# Designing an antibody against a plasmid stabilization protein

A lone cysteine sits on a helix of the target, a plasmid stabilization protein from Mycobacteriaceae, where the heavy and light chains of an antibody Fv both reach it.

The target sequence: MALAFHPEAAQRWTSLCSSTQPYERAVREAVAAVLRRLDSDPQRHRVGAIQFTTTPTVWAQTVAVDEGADWVIIWTVDNATEIRILRIEPAPSL

The starting antibody: VH: QITLKESGPTLVKPTQTLTLTCTVSGFSLTSYMVNWIRQPPGKALEWLGVILYDGSPVYNAAFMSRLTITKDNSKNQVVLTMNNMDPVDTATYYCARLYVSPFFFRLDYWGQGTLVTVSS VL: DIQMTQSPSSLSASVGDRVTITCKASQDISTNLAWYQQKPGKAPKLLIYDASKRYTGVPDRFSGSGYGTDFTFTISSLQPEDIATYFCQQTYFLRGTFGQGTKLEIK

Folding the sequences together gives this model.
């Protein structure tokens, strides 16, 4: 399994997938495109991502959503073979 | 072995409150989410709601004014409460485990179901 | 709401026949469709998810296909134990809409 959710990300994703609001549907589709890219080419997961040298190391990618606030997807790599999605959330002002 | 089991069966009078308990085994409620689904006799399945990892519910809007779903992770229990029952609410009620991945949802394990009859 | 229209509502076939059931969604749901088997008096069982992926332990004779709004469920060689009602569910939203079902009987 190349791509998996941490519980907090799974919860956010479930909420996005239960929404009928047009904005949240657009967020869902934009996030899904990033998730499919990460799944199809996990060796290139770092391309276009910002790395944070925390413990553990995490990467983040901003997801642009037309006519609304941007979002961010945050992930880590476990055992060099699994990308674990940690958070999916509105982009911070900071 | 993964199992889910609904309490009951239950006979409820119109206007009374229904309470159903789903007891799970073989998985943790901190790792999987549980849904409630009902099936009126001879009719299609209706999704009622889901309890998320953190205990927050998501409800079908058609039921949310009278529906409450809660859980107790340590007791392996998910509880459905539905107020103001009506004869049209007579159905078999199921709890089912939700698996969530980035690309799909699936209800992979279901309880055997419990009949709820709403009758004068 | 996404409505699921399933056809036929019932069908009768012989052992060994190829059986096809269709499901149409009222809007594009990509591959977000599941197929279930429900035997009389029993809880539904998941057979196919994500339009075409067989769940663990599901025999090879069961398959699914489709994308967007038009989906097909196939039993390649009907067996006596396949007597059941089959139905689809859109899984694009968690407020999942189910098809009305297809009752399958053996001649």
């Amino acid at each position: 399994m190349a791509l998996a959710f941490h519980p907090e990300a799974a919860q956010r994703w479930t909420s996005l997938c239960s929404s009928t609001q047009p904005y949240e549907r657009a967020v869902r589709e934009a996030v899904a495109a990033v998730l499919r890219r990460l799944d199809s080419d996990p060796q290139r997961h770092r391309v276009g991502a910002i790395q944070f040298t925390t413990t553990p190391t995490v990467w983040a990618q901003t997801v642009a959503v037309d006519e609304g606030a941007d979002w961010v997807i945050i992930w880590t790599v476990d055992n060099a073979t699994e990308i674990r999605i940690l958070r999916i959330e509105p982009a911070p002002s900071l | 072995q993964i199992t889910l089991k609904e309490s009951g069966p239950t006979l409820v009078k119109p206007t009374q409150t229904l309470t159903l308990t789903c007891t799970v085994s073989g998985f943790s409620l901190t790792s999987y989410m549980v849904n409630w689904i009902r099936q009126p006799p001879g009719k299609a399945l209706e999704w009622l709601g889901v309890i998320l990892y953190d205990g927050s519910p998501v409800y079908n809007a058609a039921f949310m004014s009278r529906l409450t779903i809660t859980k107790d992770n340590s007791k392996n229990q998910v509880v459905l409460t539905m107020n103001n029952m009506d004869p049209v609410d007579t159905a078999t009620y199921y709890c089912a485990r939700l698996y969530v991945s980035p690309f799909f949802f699936r209800l992979d394990y279901w309880g055997q179901g419990t009949l709820v009859t709403v009758s004068s | 709401d996404i409505q699921m229209t399933q056809s036929p509502s019932s069908l009768s076939a012989s052992v060994g026949d190829r059986v096809t059931i269709t499901c149409k969604a009222s809007q594009d749901i990509s591959t977000n469709l599941a197929w279930y088997q429900q035997k009389p008096g029993k809880a539904p069982k998941l057979l196919i998810y994500d339009a075409s992926k067989r769940y663990t332990g599901v025999p090879d004779r069961f398959s699914g296909s489709g994308y967007g709004t038009d989906f097909t469920f196939t039993i390649s060689s009907l067996q006596p134990e396949d007597i059941a009602t089959y139905f689809c569910q859109q899984t694009y939203f968690l407020r999942g809409t189910f098809g009305q079902g297809t009752k399958l009987e053996i001649k």

All structures here are modelled, and every effect on binding is a computed estimate that no experiment has checked. Residues are numbered sequentially along each chain, not by an antibody scheme. Antibody residues are marked heavy or light, and the rest belong to the target.

The cysteine is C17. In the starting model, heavy CDR-H3 stretches from its helix to the strand residues L3 and F5 and to another helix bearing L35, R36 and D39. Heavy CDR-H2 gathers around Q11, while light CDR-L3 meets C17, S18, R28 and E29. Each trial applies a mutation to the working design, the best so far, and is judged against it.

1. What does heavy F103R do in CDR-H3, where the phenylalanine rests against target L3, L35, R36 and D39? The variant is a poorer predicted binder and is set aside. The model gives it no reliable placement, so its contacts are unknown. Arginine could in principle pair with D39, but its charge may be unwelcome beside R36 and the leucines.

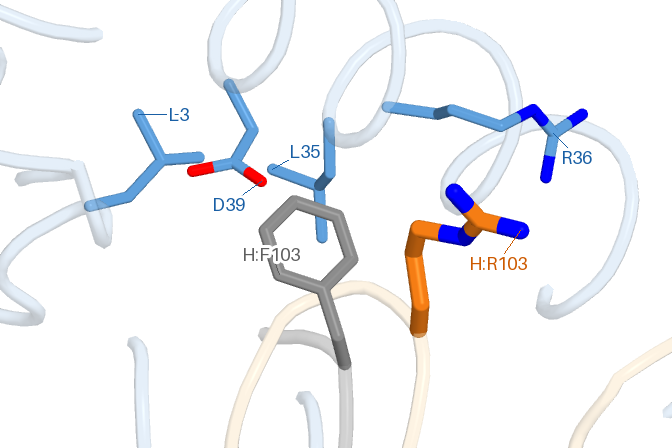
Heavy F103R, with the old side chain in gray, the new one in orange, and target L3, L35, R36 and D39 in blue. These views use one predicted model apiece and draw its polar contacts as dashes; the text counts only contacts that most of the models share.

2. How does heavy Y99F fare, at a CDR-H3 position with no consistent target contact? Predicted binding is about the same, and the tyrosine stays. Phenylalanine also makes no lasting contact, which suggests that the hydroxyl it lacks matters little to the interface.

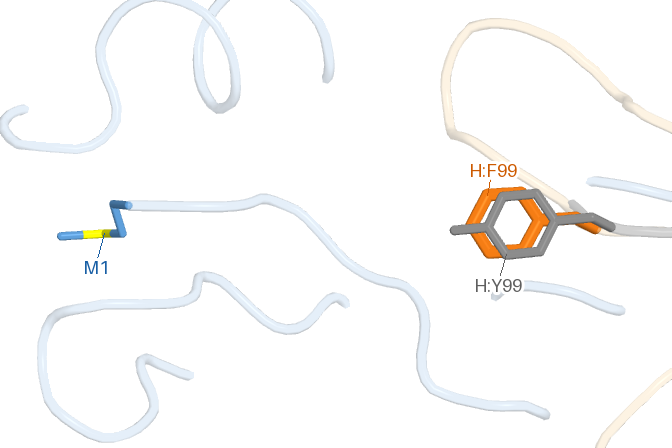
Heavy Y99F, shown with target M1.

3. What follows from heavy F105P, which replaces a CDR-H3 ring lying against target W13, T14 and C17? The modelled interaction gets weaker, so phenylalanine is retained. No dependable bound arrangement emerges. Proline probably cannot cover the helix as the aromatic ring does, and it may also constrain the loop's backbone.

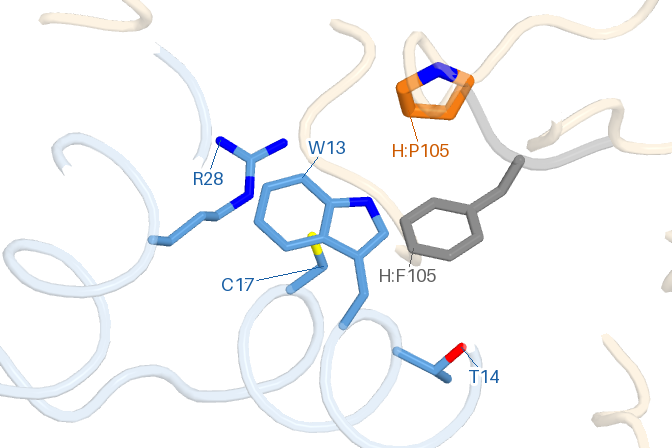
Heavy F105P, with target W13, T14, C17 and R28.

4. What happens with heavy F103L, which puts leucine where the ring meets target L3, L35, R36 and D39? This is a far better predicted binder, and it becomes the working design. Leucine keeps contact with R36 and D39, while neighbouring heavy P102 gains target A4. A smaller side chain that stays nonpolar, unlike arginine, may let the loop settle closer to the strand.

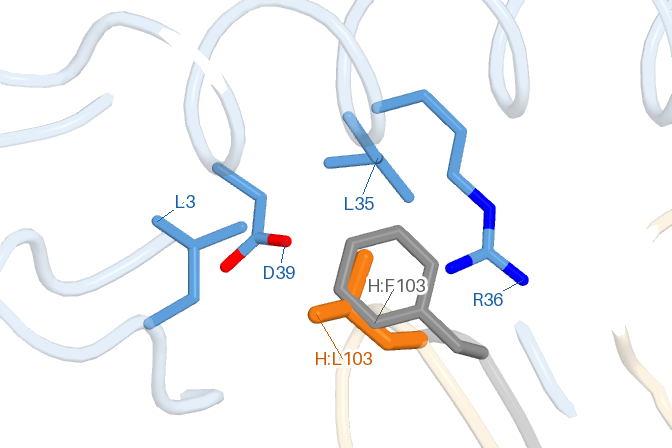
Heavy F103L, with target L3, L35, R36 and D39.

5. How does the complex respond to heavy P102W, given that this CDR-H3 proline touches target L3, A4, F5 and L35? The mutation is predicted to diminish binding greatly and is dropped. The antibody can no longer be placed with confidence. Tryptophan is probably too bulky for this hydrophobic patch, and losing proline may loosen the loop's shape.

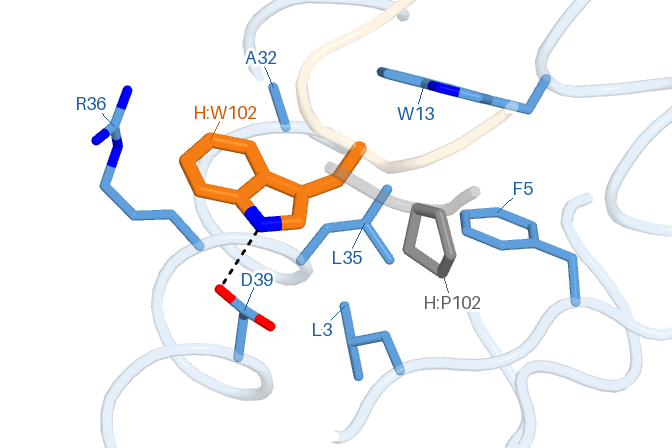
Heavy P102W, with target residues including L3, F5, W13 and L35.

6. What comes of heavy V100Q, at a CDR-H3 valine that sits against target F5 and A10? The modelled interaction gets much weaker, and valine stays. Glutamine keeps F5 and forms a hydrogen bond to T14, but loses A10. Its loop neighbours gain contacts, while heavy L52 and D54 lose their packing against Q11 and heavy Y53 leaves P7. The longer, polar side chain may shift the antibody at a cost that new hydrogen bonding cannot repay.

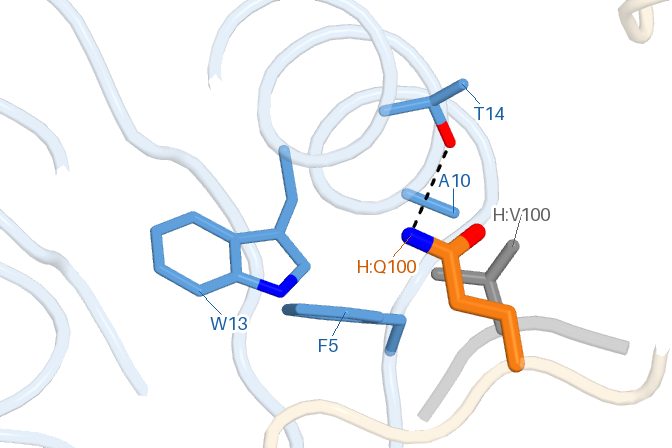
Heavy V100Q, with target F5, A10, W13 and T14.

7. What is the effect of light Y92E, at a CDR-L3 tyrosine that lies along target R28, shares a backbone hydrogen bond with it and also hydrogen bonds to E29? The result is a poorer predicted binder, which is not kept. Glutamate finds no stable partner, and heavy CDR-H2 loses some packing against P7, Q11 and T14. Repulsion from target E29 may outweigh any attraction to R28.

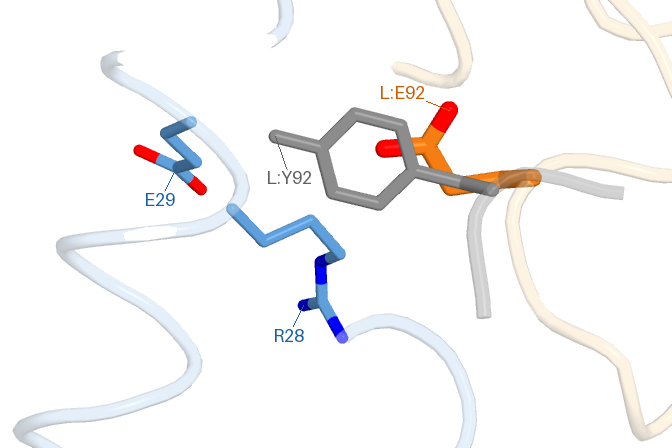
Light Y92E, with target R28 and E29.

8. What does light G96F do at a CDR-L3 glycine that has no regular contact with the target? It is predicted to boost binding and joins heavy F103L in the working design. The phenylalanine makes no lasting target contact either. Light F93 trades R25 for S18, and heavy F105 loses W13. These shifts do not explain the gain, though the ring might brace the loop or the junction between the chains.

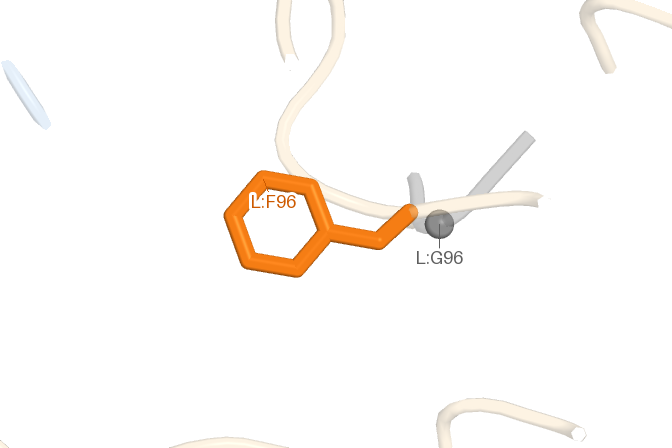
Light G96F, with no target residue near enough to draw.

9. How does heavy T30H turn out, where the CDR-H1 threonine only grazes target P7? The modelled interaction is essentially unchanged, so threonine remains. Histidine brushes P7 just as lightly, suggesting that the position is too peripheral for this exchange to matter.

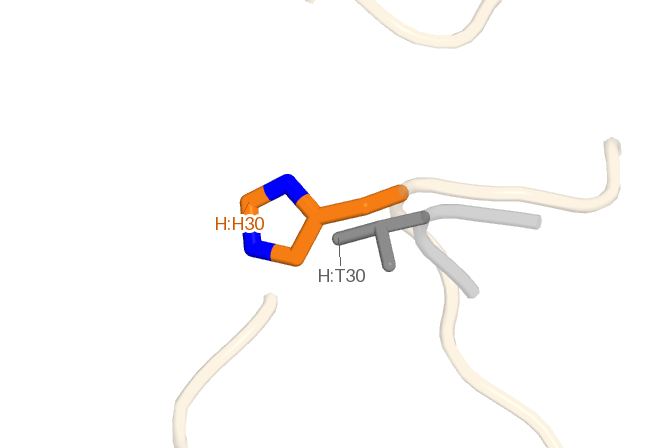
Heavy T30H, with no target residue close enough to be shown.

10. What happens when light Y92L replaces the tyrosine that hydrogen bonds to target R28 and E29? Predicted binding holds about level, and the working design is unchanged. Leucine only skims C17 and R28, but light F93 moves from S18 to R25 and R28, and light L94 adds packing against C17. The neighbours may compensate, which points to glutamate's charge as the likelier problem in trial 7.

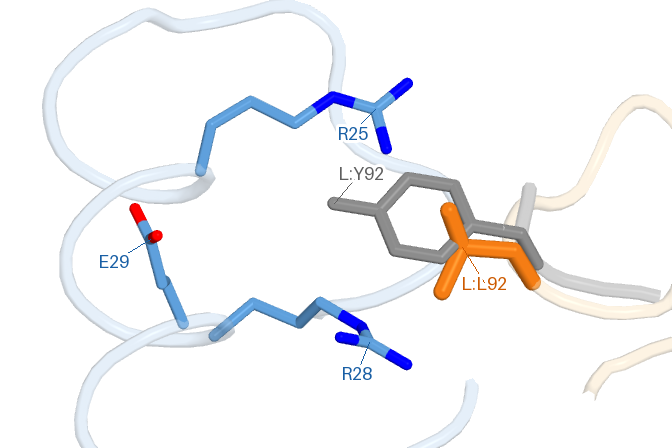
Light Y92L, with target R25, R28 and E29.

11. What follows from heavy L52Y, at a CDR-H2 leucine resting on target Q11? The modelled interaction gets weaker, and leucine is kept. Tyrosine touches Q11 and T14 and hydrogen bonds to S15. Next door, heavy Y53 gains E8 but loses A10 and its backbone hydrogen bond to Q11. The larger ring seems to win its contacts by pushing the loop out of a more favorable position.

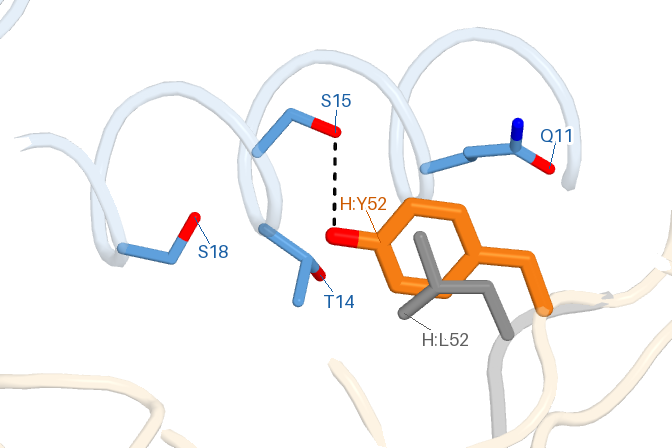
Heavy L52Y, with target Q11, T14, S15 and S18.

12. How does heavy F105N fare, now that the phenylalanine covers target T14 and C17? It is predicted to diminish binding and is left behind. Asparagine has no persistent target contact, and heavy V100 loses A10. Light CDR-L3 picks up contacts with C17, S18 and S19, but these apparently cannot replace the ring's broad nonpolar surface.

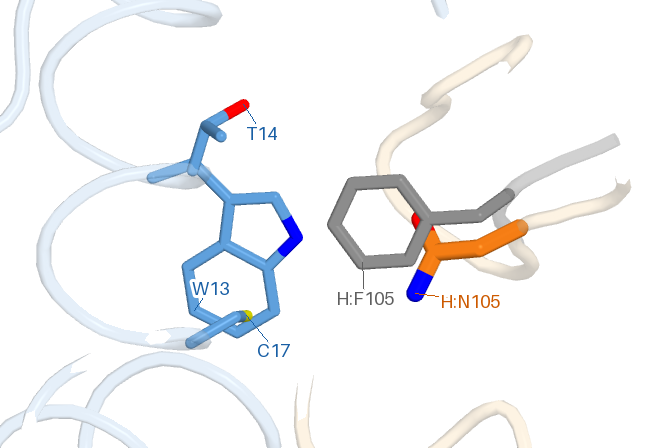
Heavy F105N, with target W13, T14 and C17.

13. What about heavy F105Q, which puts a longer amide in place of the same ring on target T14 and C17? This too is a poorer predicted binder, so phenylalanine stays. Glutamine only just reaches C17. Together with proline and asparagine, it suggests that this spot calls for a large hydrophobic side chain.

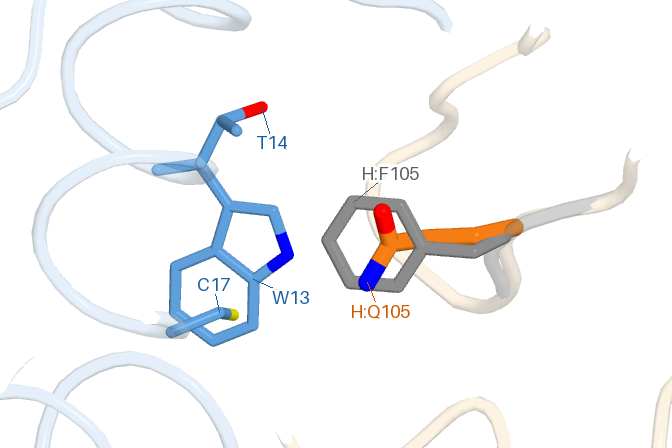
Heavy F105Q, with target W13, T14 and C17.

14. What does light Y92T do, setting a small polar residue where tyrosine engages target R28 and E29? The variant is a comparable predicted binder and is not adopted. Threonine makes only glancing contact with C17 and R28. Light F93 exchanges S18 for R25, light L94 settles against C17, and heavy F105 regains W13. As with leucine, the surrounding residues appear to accommodate an uncharged replacement.

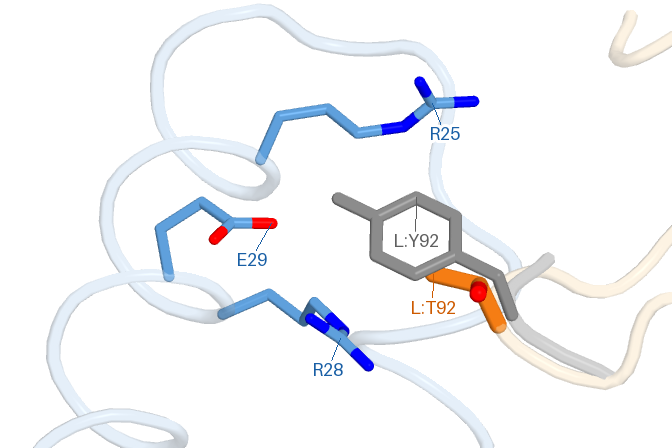
Light Y92T, with target R25, R28 and E29.

15. What comes of heavy Y53F, at a CDR-H2 tyrosine that touches target P7, A10 and Q11 and has a backbone hydrogen bond to Q11? The modelled interaction stays about as strong, and tyrosine remains. Phenylalanine loses A10 but preserves the rest, including the hydrogen bond. The ring and backbone, rather than the hydroxyl, probably do the work here.

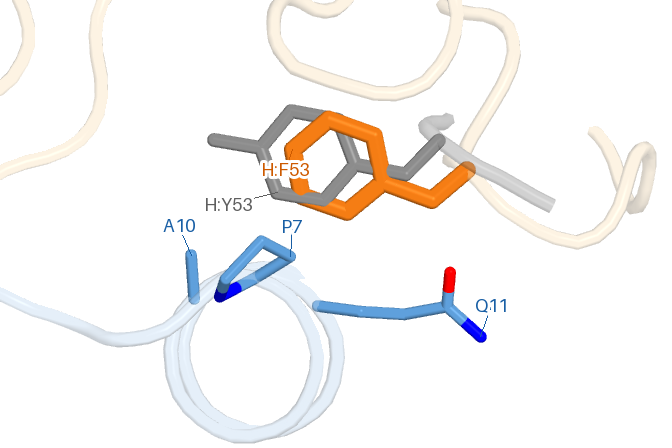
Heavy Y53F, with target P7, A10 and Q11.

16. How does the complex respond to heavy M33L, at a CDR-H1 methionine lying against target Q11 and T14? The modelled interaction gets stronger, and the mutation enters the working design. Leucine keeps only T14. Heavy V58 gains S18, heavy V100 moves from A10 to T14, and light Y92 adds packing against E29, while heavy Y53 loses P7 and light F93 loses C17. The shorter, branched side chain may seat the helix better, though no single contact accounts for the result.

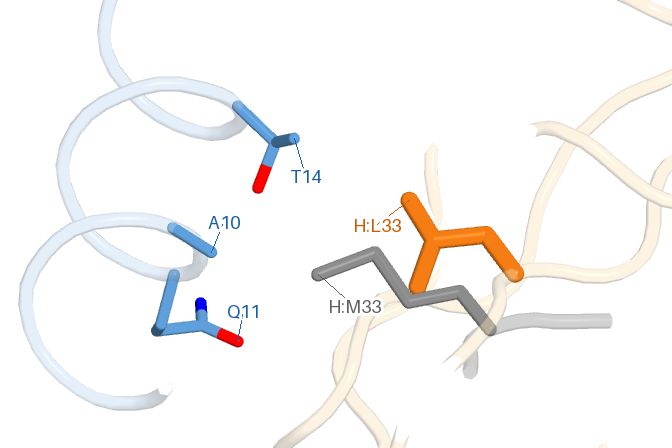
Heavy M33L, with target A10, Q11 and T14.

17. What is the effect of light F93S, where the CDR-L3 ring leans on target S18 and S19? Predicted binding is much the same, and phenylalanine is retained. Serine lightly brushes C17 and R28, while heavy F105 picks up W13. The ring, whose partners vary from trial to trial, probably contributes little that the interface cannot recover elsewhere.

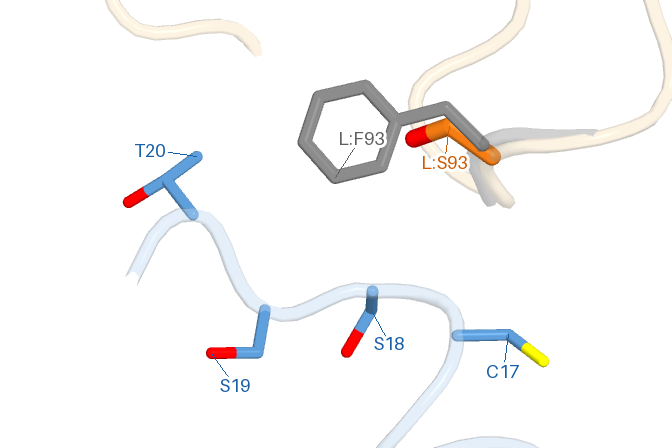
Light F93S, with target C17, S18, S19 and T20.

The best design overall carries heavy M33L/F103L and light G96F. It is a far better predicted binder than the starting antibody, and its interface is modelled with confidence.

Its sequence: VH: QITLKESGPTLVKPTQTLTLTCTVSGFSLTSYLVNWIRQPPGKALEWLGVILYDGSPVYNAAFMSRLTITKDNSKNQVVLTMNNMDPVDTATYYCARLYVSPLFFRLDYWGQGTLVTVSS VL: DIQMTQSPSSLSASVGDRVTITCKASQDISTNLAWYQQKPGKAPKLLIYDASKRYTGVPDRFSGSGYGTDFTFTISSLQPEDIATYFCQQTYFLRFTFGQGTKLEIK

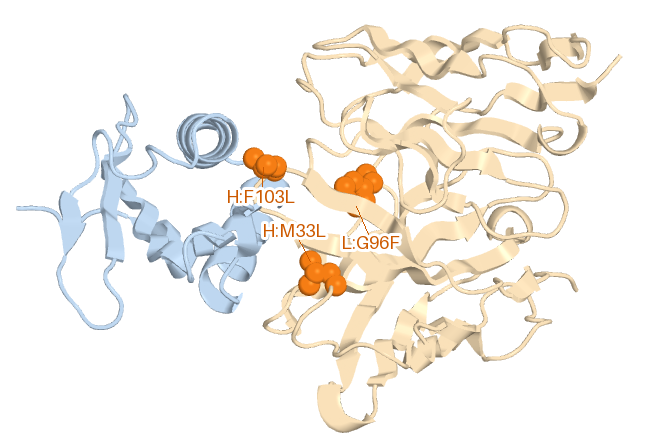
The whole final complex, with the target in pale blue, the antibody in pale orange, and the side chains of heavy M33L/F103L and light G96F as orange spheres.

For this target, the predictions favor a nonpolar heavy CDR-H3 with carefully sized side chains. That means a small valine at heavy 100 against target F5 and T14, a compact proline at heavy 102 against L3, A4, F5 and L35, leucine at heavy 103 beside L3, L35 and D39, and phenylalanine at heavy 105 over C17.

Around that core, they favor leucine at heavy 33 and 52, and accept either tyrosine or phenylalanine at heavy 53. Phenylalanine is preferred to glycine at light 96, apparently for an indirect reason. The final model also has hydrogen bonds from heavy D54 to Q11, and from light L94 and R95 to the backbone of C17 and S18 respectively, although no trial tests those antibody positions. Light 92 tolerates the uncharged replacements tried, and light 93 tolerates serine.

The predictions argue against arginine at heavy 103, glutamate at light 92, amide side chains at heavy 100 or 105, proline at heavy 105, and bulky aromatic rings at heavy 52 or 102. They favor side chains that fit the space and leave their neighbours well seated over those that simply reach more of the target.